The surface this binder covers is a mostly helical patch on a PcfJ domain-containing protein from Mannheimia haemolytica. It runs from the target's N-terminal tail across several helical stretches, mixing greasy side chains with a few charged ones. Every structure and every verdict on binding here is computed rather than measured.

Target: MMRLTKHFYLLSTSWSSPIDICYINEIEFQPLTTGQMLFDEGQRMRHCIFTYIDICSEGRYLAFSVKIANESATLGLIKHRGNWKIEQFRYACNIAVCEPMILAAAQKLCKLLNKQSALPQN

Starting binder, a 69-residue minibinder: MEVERLTPIERILARFVAQYILAGLRRRGEPPSPEQREFLRRVLRVFRARPGYVEPDDPELFAEIERVL

Co-folded model of the target and the binder:
Amino acid sequence: MMRLTKHFYLLSTSWSSPIDICYINEIEFQPLTTGQMLFDEGQRMRHCIFTYIDICSEGRYLAFSVKIANESATLGLIKHRGNWKIEQFRYACNIAVCEPMILAAAQKLCKLLNKQSALPQN
Amino acid sequence: MEVERLTPIERILARFVAQYILAGLRRRGEPPSPEQREFLRRVLRVFRARPGYVEPDDPELFAEIERVL
Repeated sequence: MMRLTKHFYLLSTSWSSPIDICYINEIEFQPLTTGQMLFDEGQRMRHCIFTYIDICSEGRYLAFSVKIANESATLGLIKHRGNWKIEQFRYACNIAVCEPMILAAAQKLCKLLNKQSALPQN
Repeated sequence: MEVERLTPIERILARFVAQYILAGLRRRGEPPSPEQREFLRRVLRVFRARPGYVEPDDPELFAEIERVL
């Protein structure tokens, strides 16, 4: 048998999100905070978000499962020089999200996260 | 001629782990370790022997594995 058990620790890897599940323009953004969540998202959406475990763990990437009425998408935000920005936003099978209202909601999420980053921390 | 069998879930995990390993090697610019090399070799063997669920990106995955082996 292939030695898959040596890789099971990837599924249990976890990290914190600076934001919890939120709703912007009636669009649900659920942060993905474990390797298991990335595995499930990649399986369901037919993409390879699982490869992002390390940079999520390092706090440089935030992935979200996004629900838009009867459709689902995956949002990835990357932190560059202290600022979050959209790295990719895709429906299943890597089809790009192009609807202006949906993109605007993701931009508002970035603004919220960047305001948090600008606040003083102890 | 016996080929290792994986359940459907194990095949998905094996594919994702292979992609994770390759992504890490690209990021660090490093060759695979002996253990990583053995895992990637087994992925090729198992997936090529059982082509029933060929994903659109599998040929590209196989080519990338072969480039690092």

The binder's first helix lies across target F8, L10, F39 and F50 and reaches D54. Its second helix meets the target's N-terminal end, from M2 to H7. Both chains have an F39, so keep an eye on which is meant. Each variant is compared with the parent sequence, the best design up to that point.

Next to the parent sequence, the Q19E and E55Q variant is predicted to bind far worse. Binder Q19, on the first helix, only grazes target C48 and T51, while E55, in a loop, forms a salt bridge with target R46. The mutations add a charge at the interface's edge and remove a paired one. The variant cannot be placed reliably, so either could be responsible.

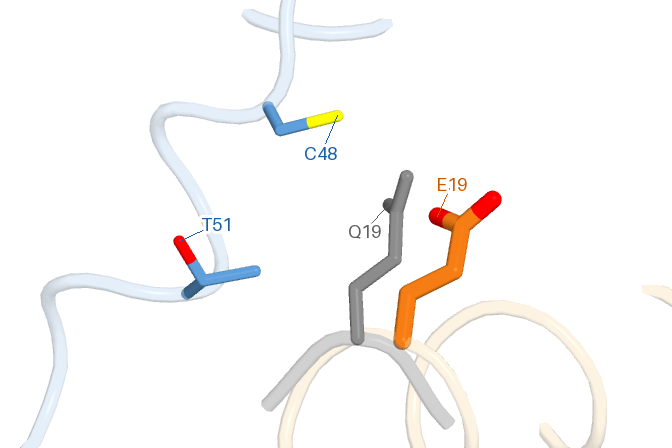
Q19E near target C48 and T51, with the old side chain gray, the new one orange and target residues blue. In every panel, a dashed line is a polar contact in that particular model; the description keeps to bonds found in a majority of the models.

Our model estimates that R27V with E35T sharply diminishes binding. Binder R27 pairs with target D54, and binder E35 with target K6. Short, uncharged replacements can form neither salt bridge, which may be why no dependable binding mode emerges.

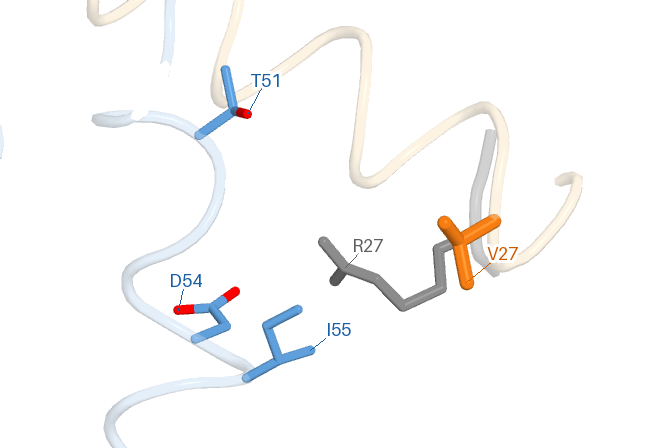
R27V, laid onto the parent's pose, near target T51, D54 and I55.

When A14M and F16Y are introduced into the parent sequence, predicted binding declines steeply. Binder A14 just brushes target M2 and L4, whereas F16 nestles among target F39, G42, Q43 and F50. Tyrosine's hydroxyl may be hard to accommodate there, but the modelled complex is too uncertain to tell.

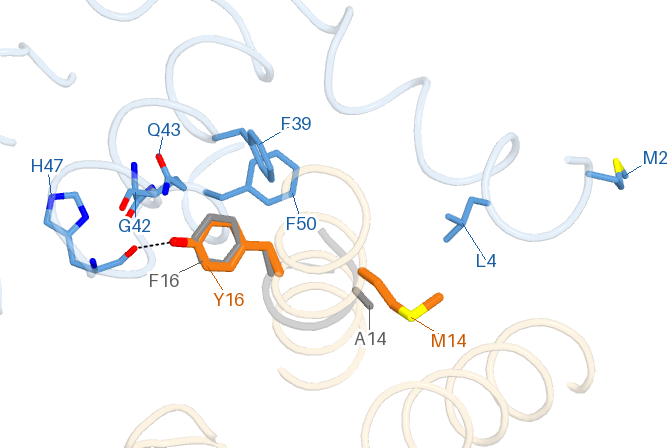
F16Y and A14M with target M2, L4, F39, G42, Q43 and F50.

Compared with the parent, V43I with E55D is expected to bind worse. On the second helix, isoleucine touches target M2 just as valine does. The shorter aspartate loses the salt bridge to target R46, and binder Y20 slips off target F50. These losses plausibly outweigh a new contact between binder L13 and target L11.

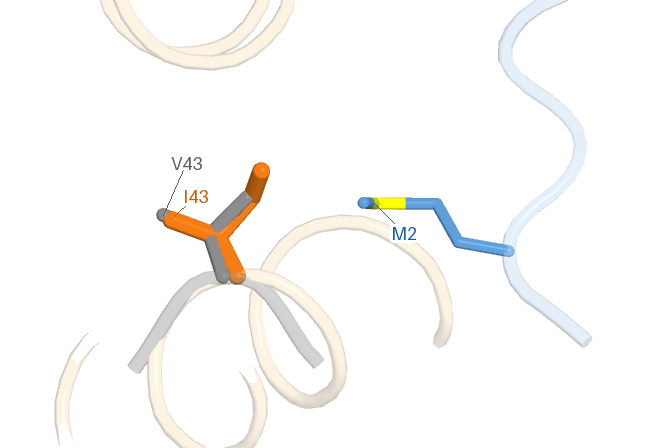
V43I beside target M2.

The model estimates that R27Y with E38G greatly weakens binding, and it finds no convincing placement. Tyrosine cannot replace the positive charge that binder R27 offers target D54. Binder E38 has no lasting target contact, but a glycine there could loosen the second helix.

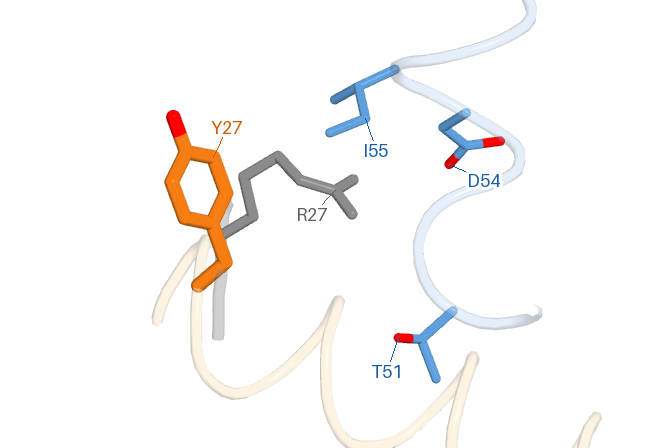
R27Y near target T51, D54 and I55.

When A14M and R42E go in together, predicted binding improves. Binder R42, on the second helix, sits close to target R3, one positive charge facing another. Glutamate turns that repulsion into a salt bridge, and binder E38 now pairs with R3 too. Meanwhile, M14 settles against target L4, and binder L13 reaches target L11. The charge reversal is an attractive explanation, though it is not tested alone. Both mutations enter the parent sequence.

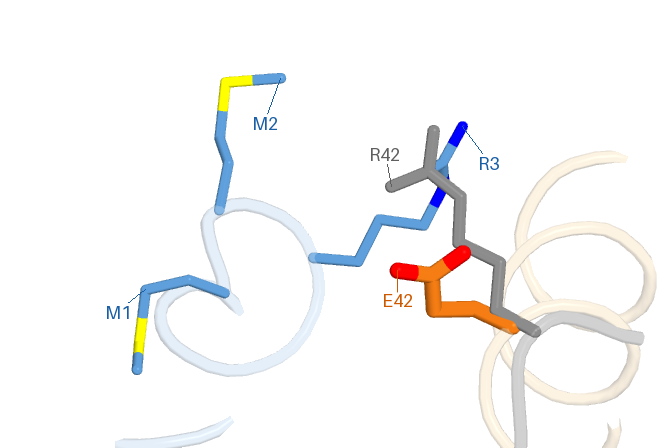
R42E with target M1, M2 and R3.

Next to this new parent, the I9E and I12Q variant is predicted to bind worse. Both isoleucines, early in the first helix, rest on target F39. Q12 keeps its contacts with target F39 and Q43, while E9 only skims them. Two polar side chains probably cover the aromatic ring less well than two hydrophobic ones.

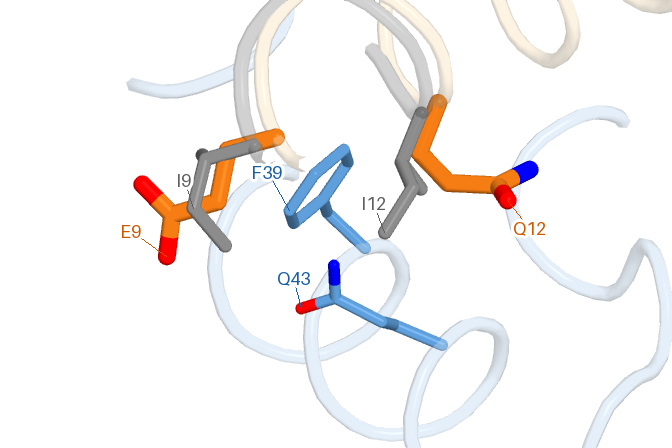
I12Q and I9E with target F39 and Q43.

Our model estimates that M14A with G52E diminishes binding. Alanine gives up methionine's close contact with target L4, and binder position 52, in a loop, stays clear of the target. Binder L13 also loses target L4, and binder E38 and F39 lose target R3. New contacts, including a hydrogen bond from binder E4 to the target L4 backbone, apparently do not compensate.

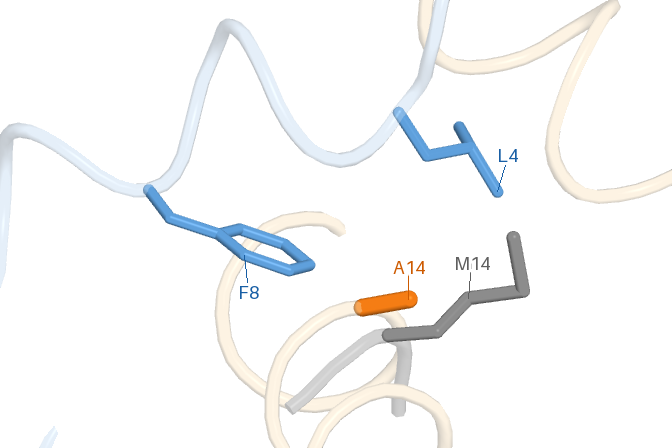
M14A near target L4 and F8.

When M14A is introduced with I9E instead, predicted binding improves. E9 stays against target F39, presumably using the carbon portion of its side chain. Binder A14, L6 and F39 now all lie against target M2, and binder E4 hydrogen-bonds to its backbone. Binder E38 and F39 lose target R3, and E42 now rests on target M1 and M2.

A snugger fit around M2 may explain the gain. Each mutation has already appeared in a losing pair, so context seems to matter. Both carry forward, leaving a parent that differs from the start by I9E and R42E.

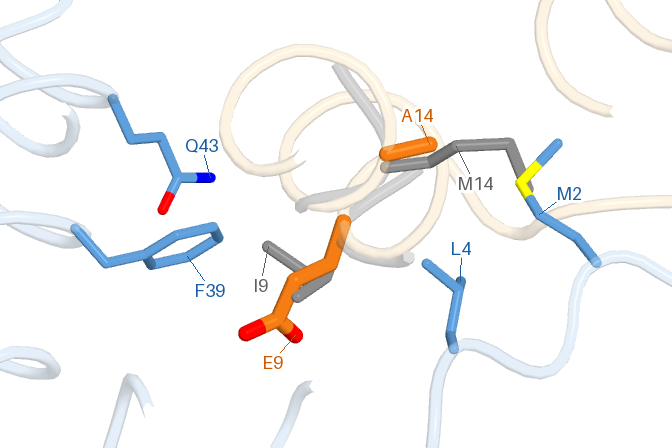
M14A and I9E with target M2, L4, F39 and Q43.

Against that parent, F39L with E42D is expected to bind far worse, with no trustworthy structure for the complex. Binder F39 spans target M2, L4 and H7, and E42 lies along M1 and M2. Both replacements are smaller and may leave the target's N-terminal end poorly covered.

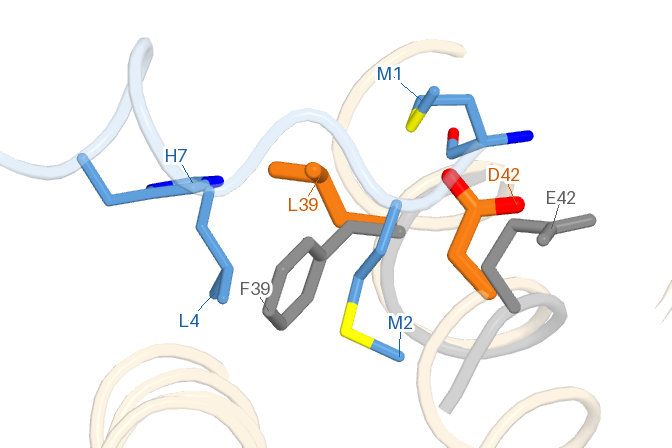
F39L and E42D, laid onto the parent's pose, with target M1, M2, L4 and H7.

The model estimates that I12A with Y20I severely reduces binding. Binder I12 covers target F39 and Q43. Binder Y20 contacts target L10, F50 and T51 and hydrogen-bonds to D54. The mutations remove bulk at two places on the first helix, along with the hydroxyl, which could explain why the binder's position becomes uncertain.

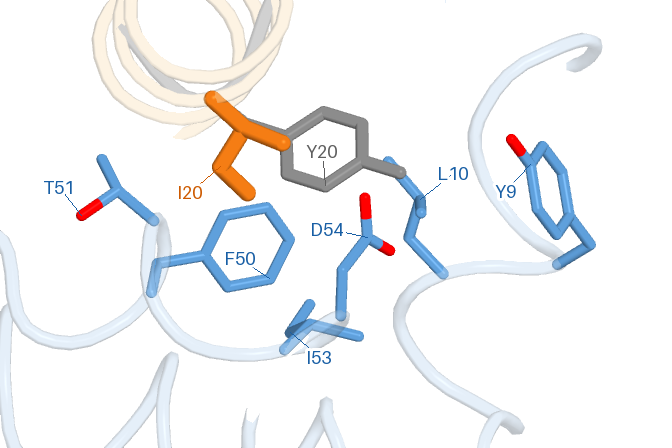
Y20I, laid onto the parent's pose, near target L10, F50, T51 and D54.

With V17Q and Y20R in the parent sequence, predicted binding declines. The binder shifts. Where V17 rests on target H7, glutamine hydrogen-bonds to the backbone of H7, Y9 and L10. R20 keeps target L10 and forms a salt bridge with D54, but gives up F50 and T51. Binder E4 and L6 lose contacts with target M2 as E4 moves to R3 and L4. The new polar bonds seem not to repay the lost packing.

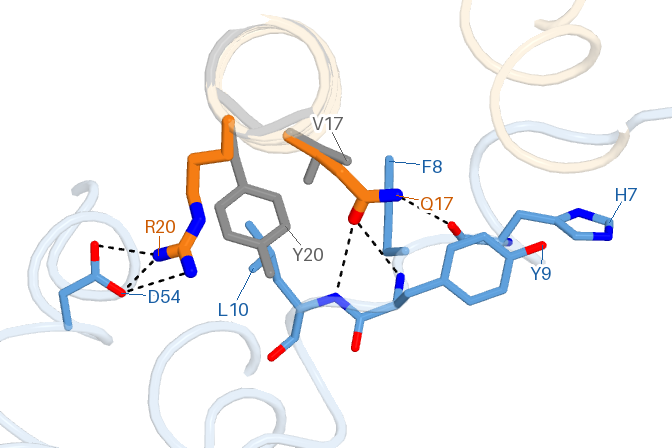
Y20R and V17Q with target H7, F8, Y9, L10 and D54, the old binder laid onto the new pose.

Next to the parent, the A23F and G52E variant is predicted to bind far worse. Binder A23 makes only glancing contact with target T51, while phenylalanine presses against T51 and Y52. Further along the helix, binder E10 and L13 lose target L4, and the E4 hydrogen bond to target M2 disappears. The ring may nudge the helix out of place. However, G52E has now lost in both its pairings, and although it makes no lasting target contact, it could strain its loop.

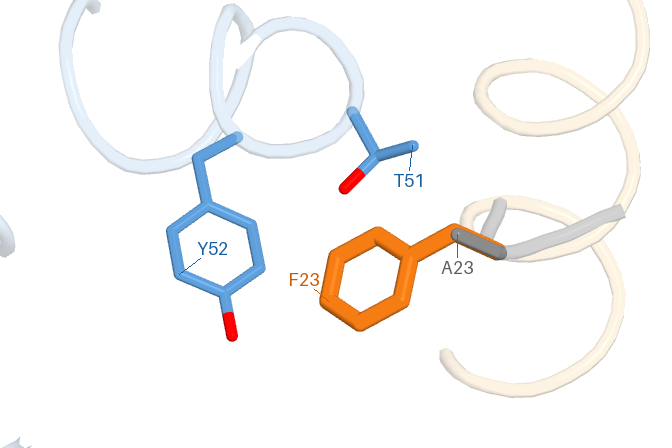
A23F with target T51 and Y52.

Our model estimates that L6E with F47L sharply diminishes binding. Binder L6, in the opening loop, lies against target M2, which glutamate hardly reaches. Position 47, on the second helix, loses its faint contact with the same methionine. Binder E4 and F39 also let go of M2, and E42 of M1, suggesting that the contacts around this tail depend on one another.

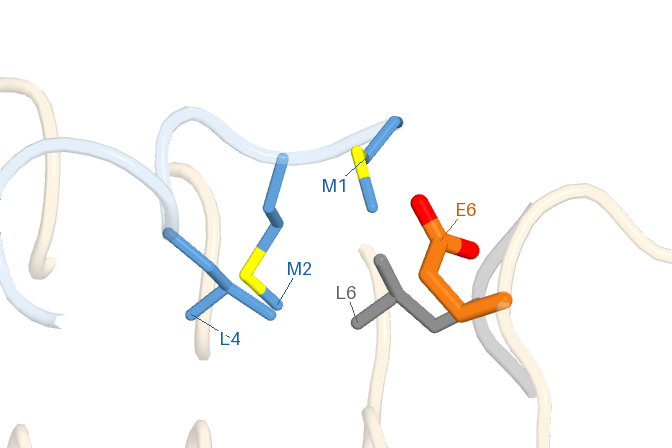
L6E near target M1, M2 and L4.

When E9D and F39V are introduced, predicted binding falls steeply, and no reliable arrangement is found. Aspartate has less carbon chain to lay against target F39. At binder position 39, valine is probably too small to span target M2, L4 and H7, and it is less comfortable in a helix.

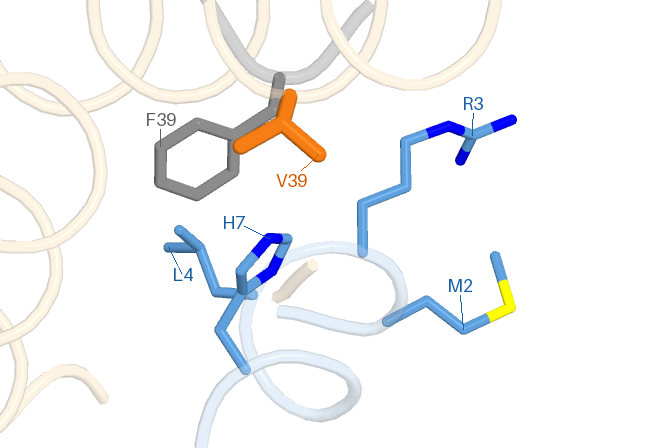
Binder F39V with target M2, R3, L4 and H7.

Relative to the parent, F16R with E35D is expected to bind far worse. Arginine brings a charge to the site that binder F16 fills between target F39 and F50. Aspartate keeps the charge of binder E35 but may fall short of target K6. With the structure uncertain, both remain guesses.

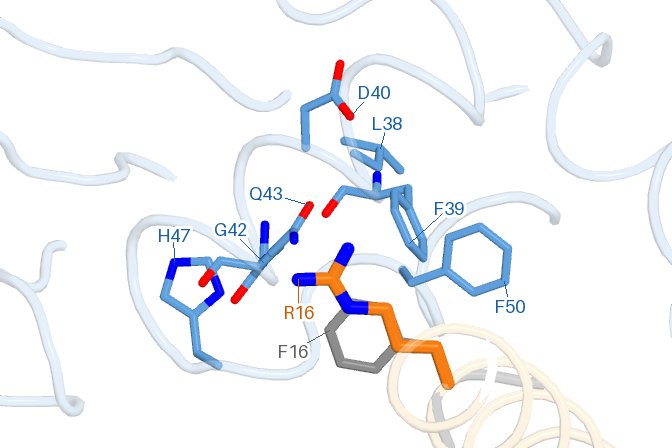
F16R, laid onto the parent's pose, among target F39, G42, Q43 and F50.

The model estimates that L13D with E35Q greatly weakens binding, again leaving the binder without a clear position. Binder L13 sits among target L4, F8 and F39, oily surroundings where a carboxylate would be costly to bury. Glutamine at position 35 also gives up the salt bridge to target K6.

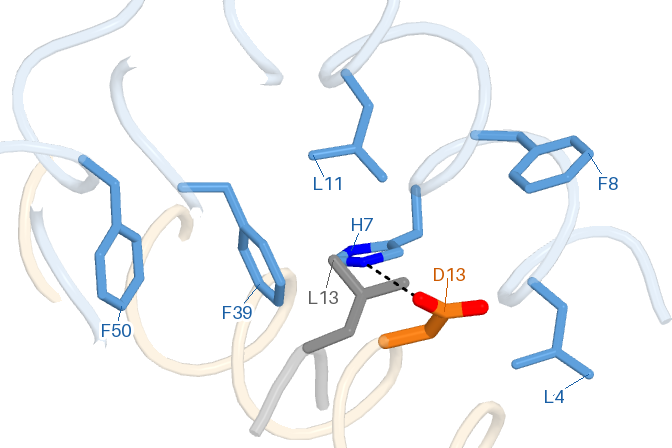
L13D among target L4, F8, L11 and F39.

When E4K and E42M are introduced, predicted binding declines sharply. Binder E4 loses its hydrogen bond to the target M2 backbone, and neither new residue keeps a lasting target contact. Binder A14, V43 and V46 also leave M2. A restored salt bridge between binder E55 and target R46 appears to be little compensation for releasing the tail.

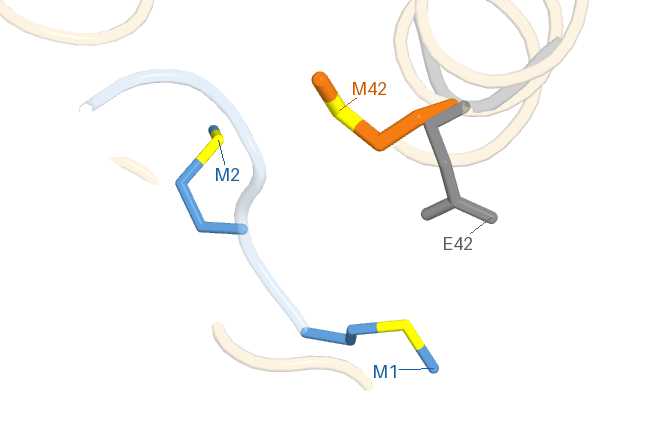
E42M near target M1 and M2.

Next to the parent sequence, the F16Y and F39L variant is predicted to bind far worse, and its placement is unreliable. It adds a hydroxyl beside target F39 and F50 and removes the ring that covers target M2, L4 and H7. Both mutations have fared poorly before, but always with a partner, so their separate costs are unknown.

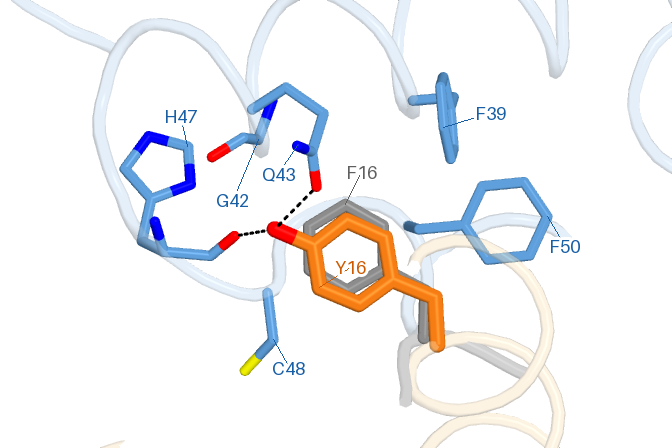
F16Y among target F39, G42, Q43 and F50.

The best design overall is the starting sequence with I9E and R42E. It is predicted to bind far better than the start, and its interface is modelled with confidence.

Final binder: MEVERLTPEERILARFVAQYILAGLRRRGEPPSPEQREFLREVLRVFRARPGYVEPDDPELFAEIERVL

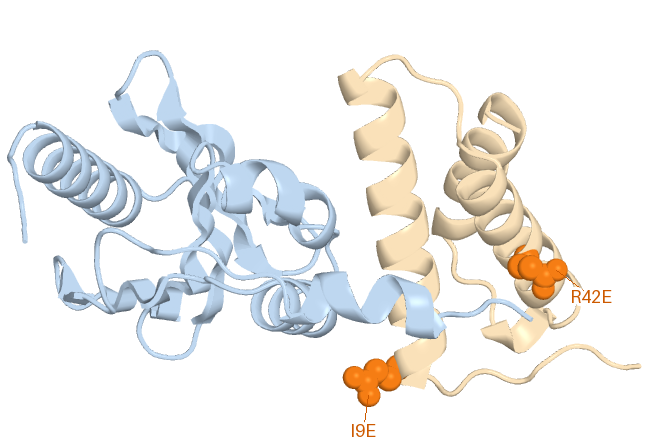
The whole final complex, target pale blue and binder pale orange, with side chains that differ from the start as orange spheres.

Because the mutations come in pairs, the lessons about single positions are inferences. The predictions favor a hydrophobic face on the binder's first helix: I12 against target F39, L13 among L4, F8 and F39, and phenylalanine at 16 between F39 and F50. Y20 suits its place by offering both a ring for target L10 and F50 and a hydroxyl for D54. At the edges, they favor keeping binder R27 opposite target D54 and binder E35 opposite target K6, with glutamate at position 9.

They also favor a close wrap around target M2, supplied by binder L6, A14, F39, V43 and V46, with E4 hydrogen-bonding to its backbone. Binder position 39 does best with a large aromatic ring, and position 42 with glutamate rather than an arginine facing target R3. The changes to avoid, by these predictions, are shrinking the aromatic anchors, putting polar or charged groups at binder positions 12, 13 and 16, dropping the salt bridges to target K6 and D54, and loosening the hold on the target's N-terminal tail.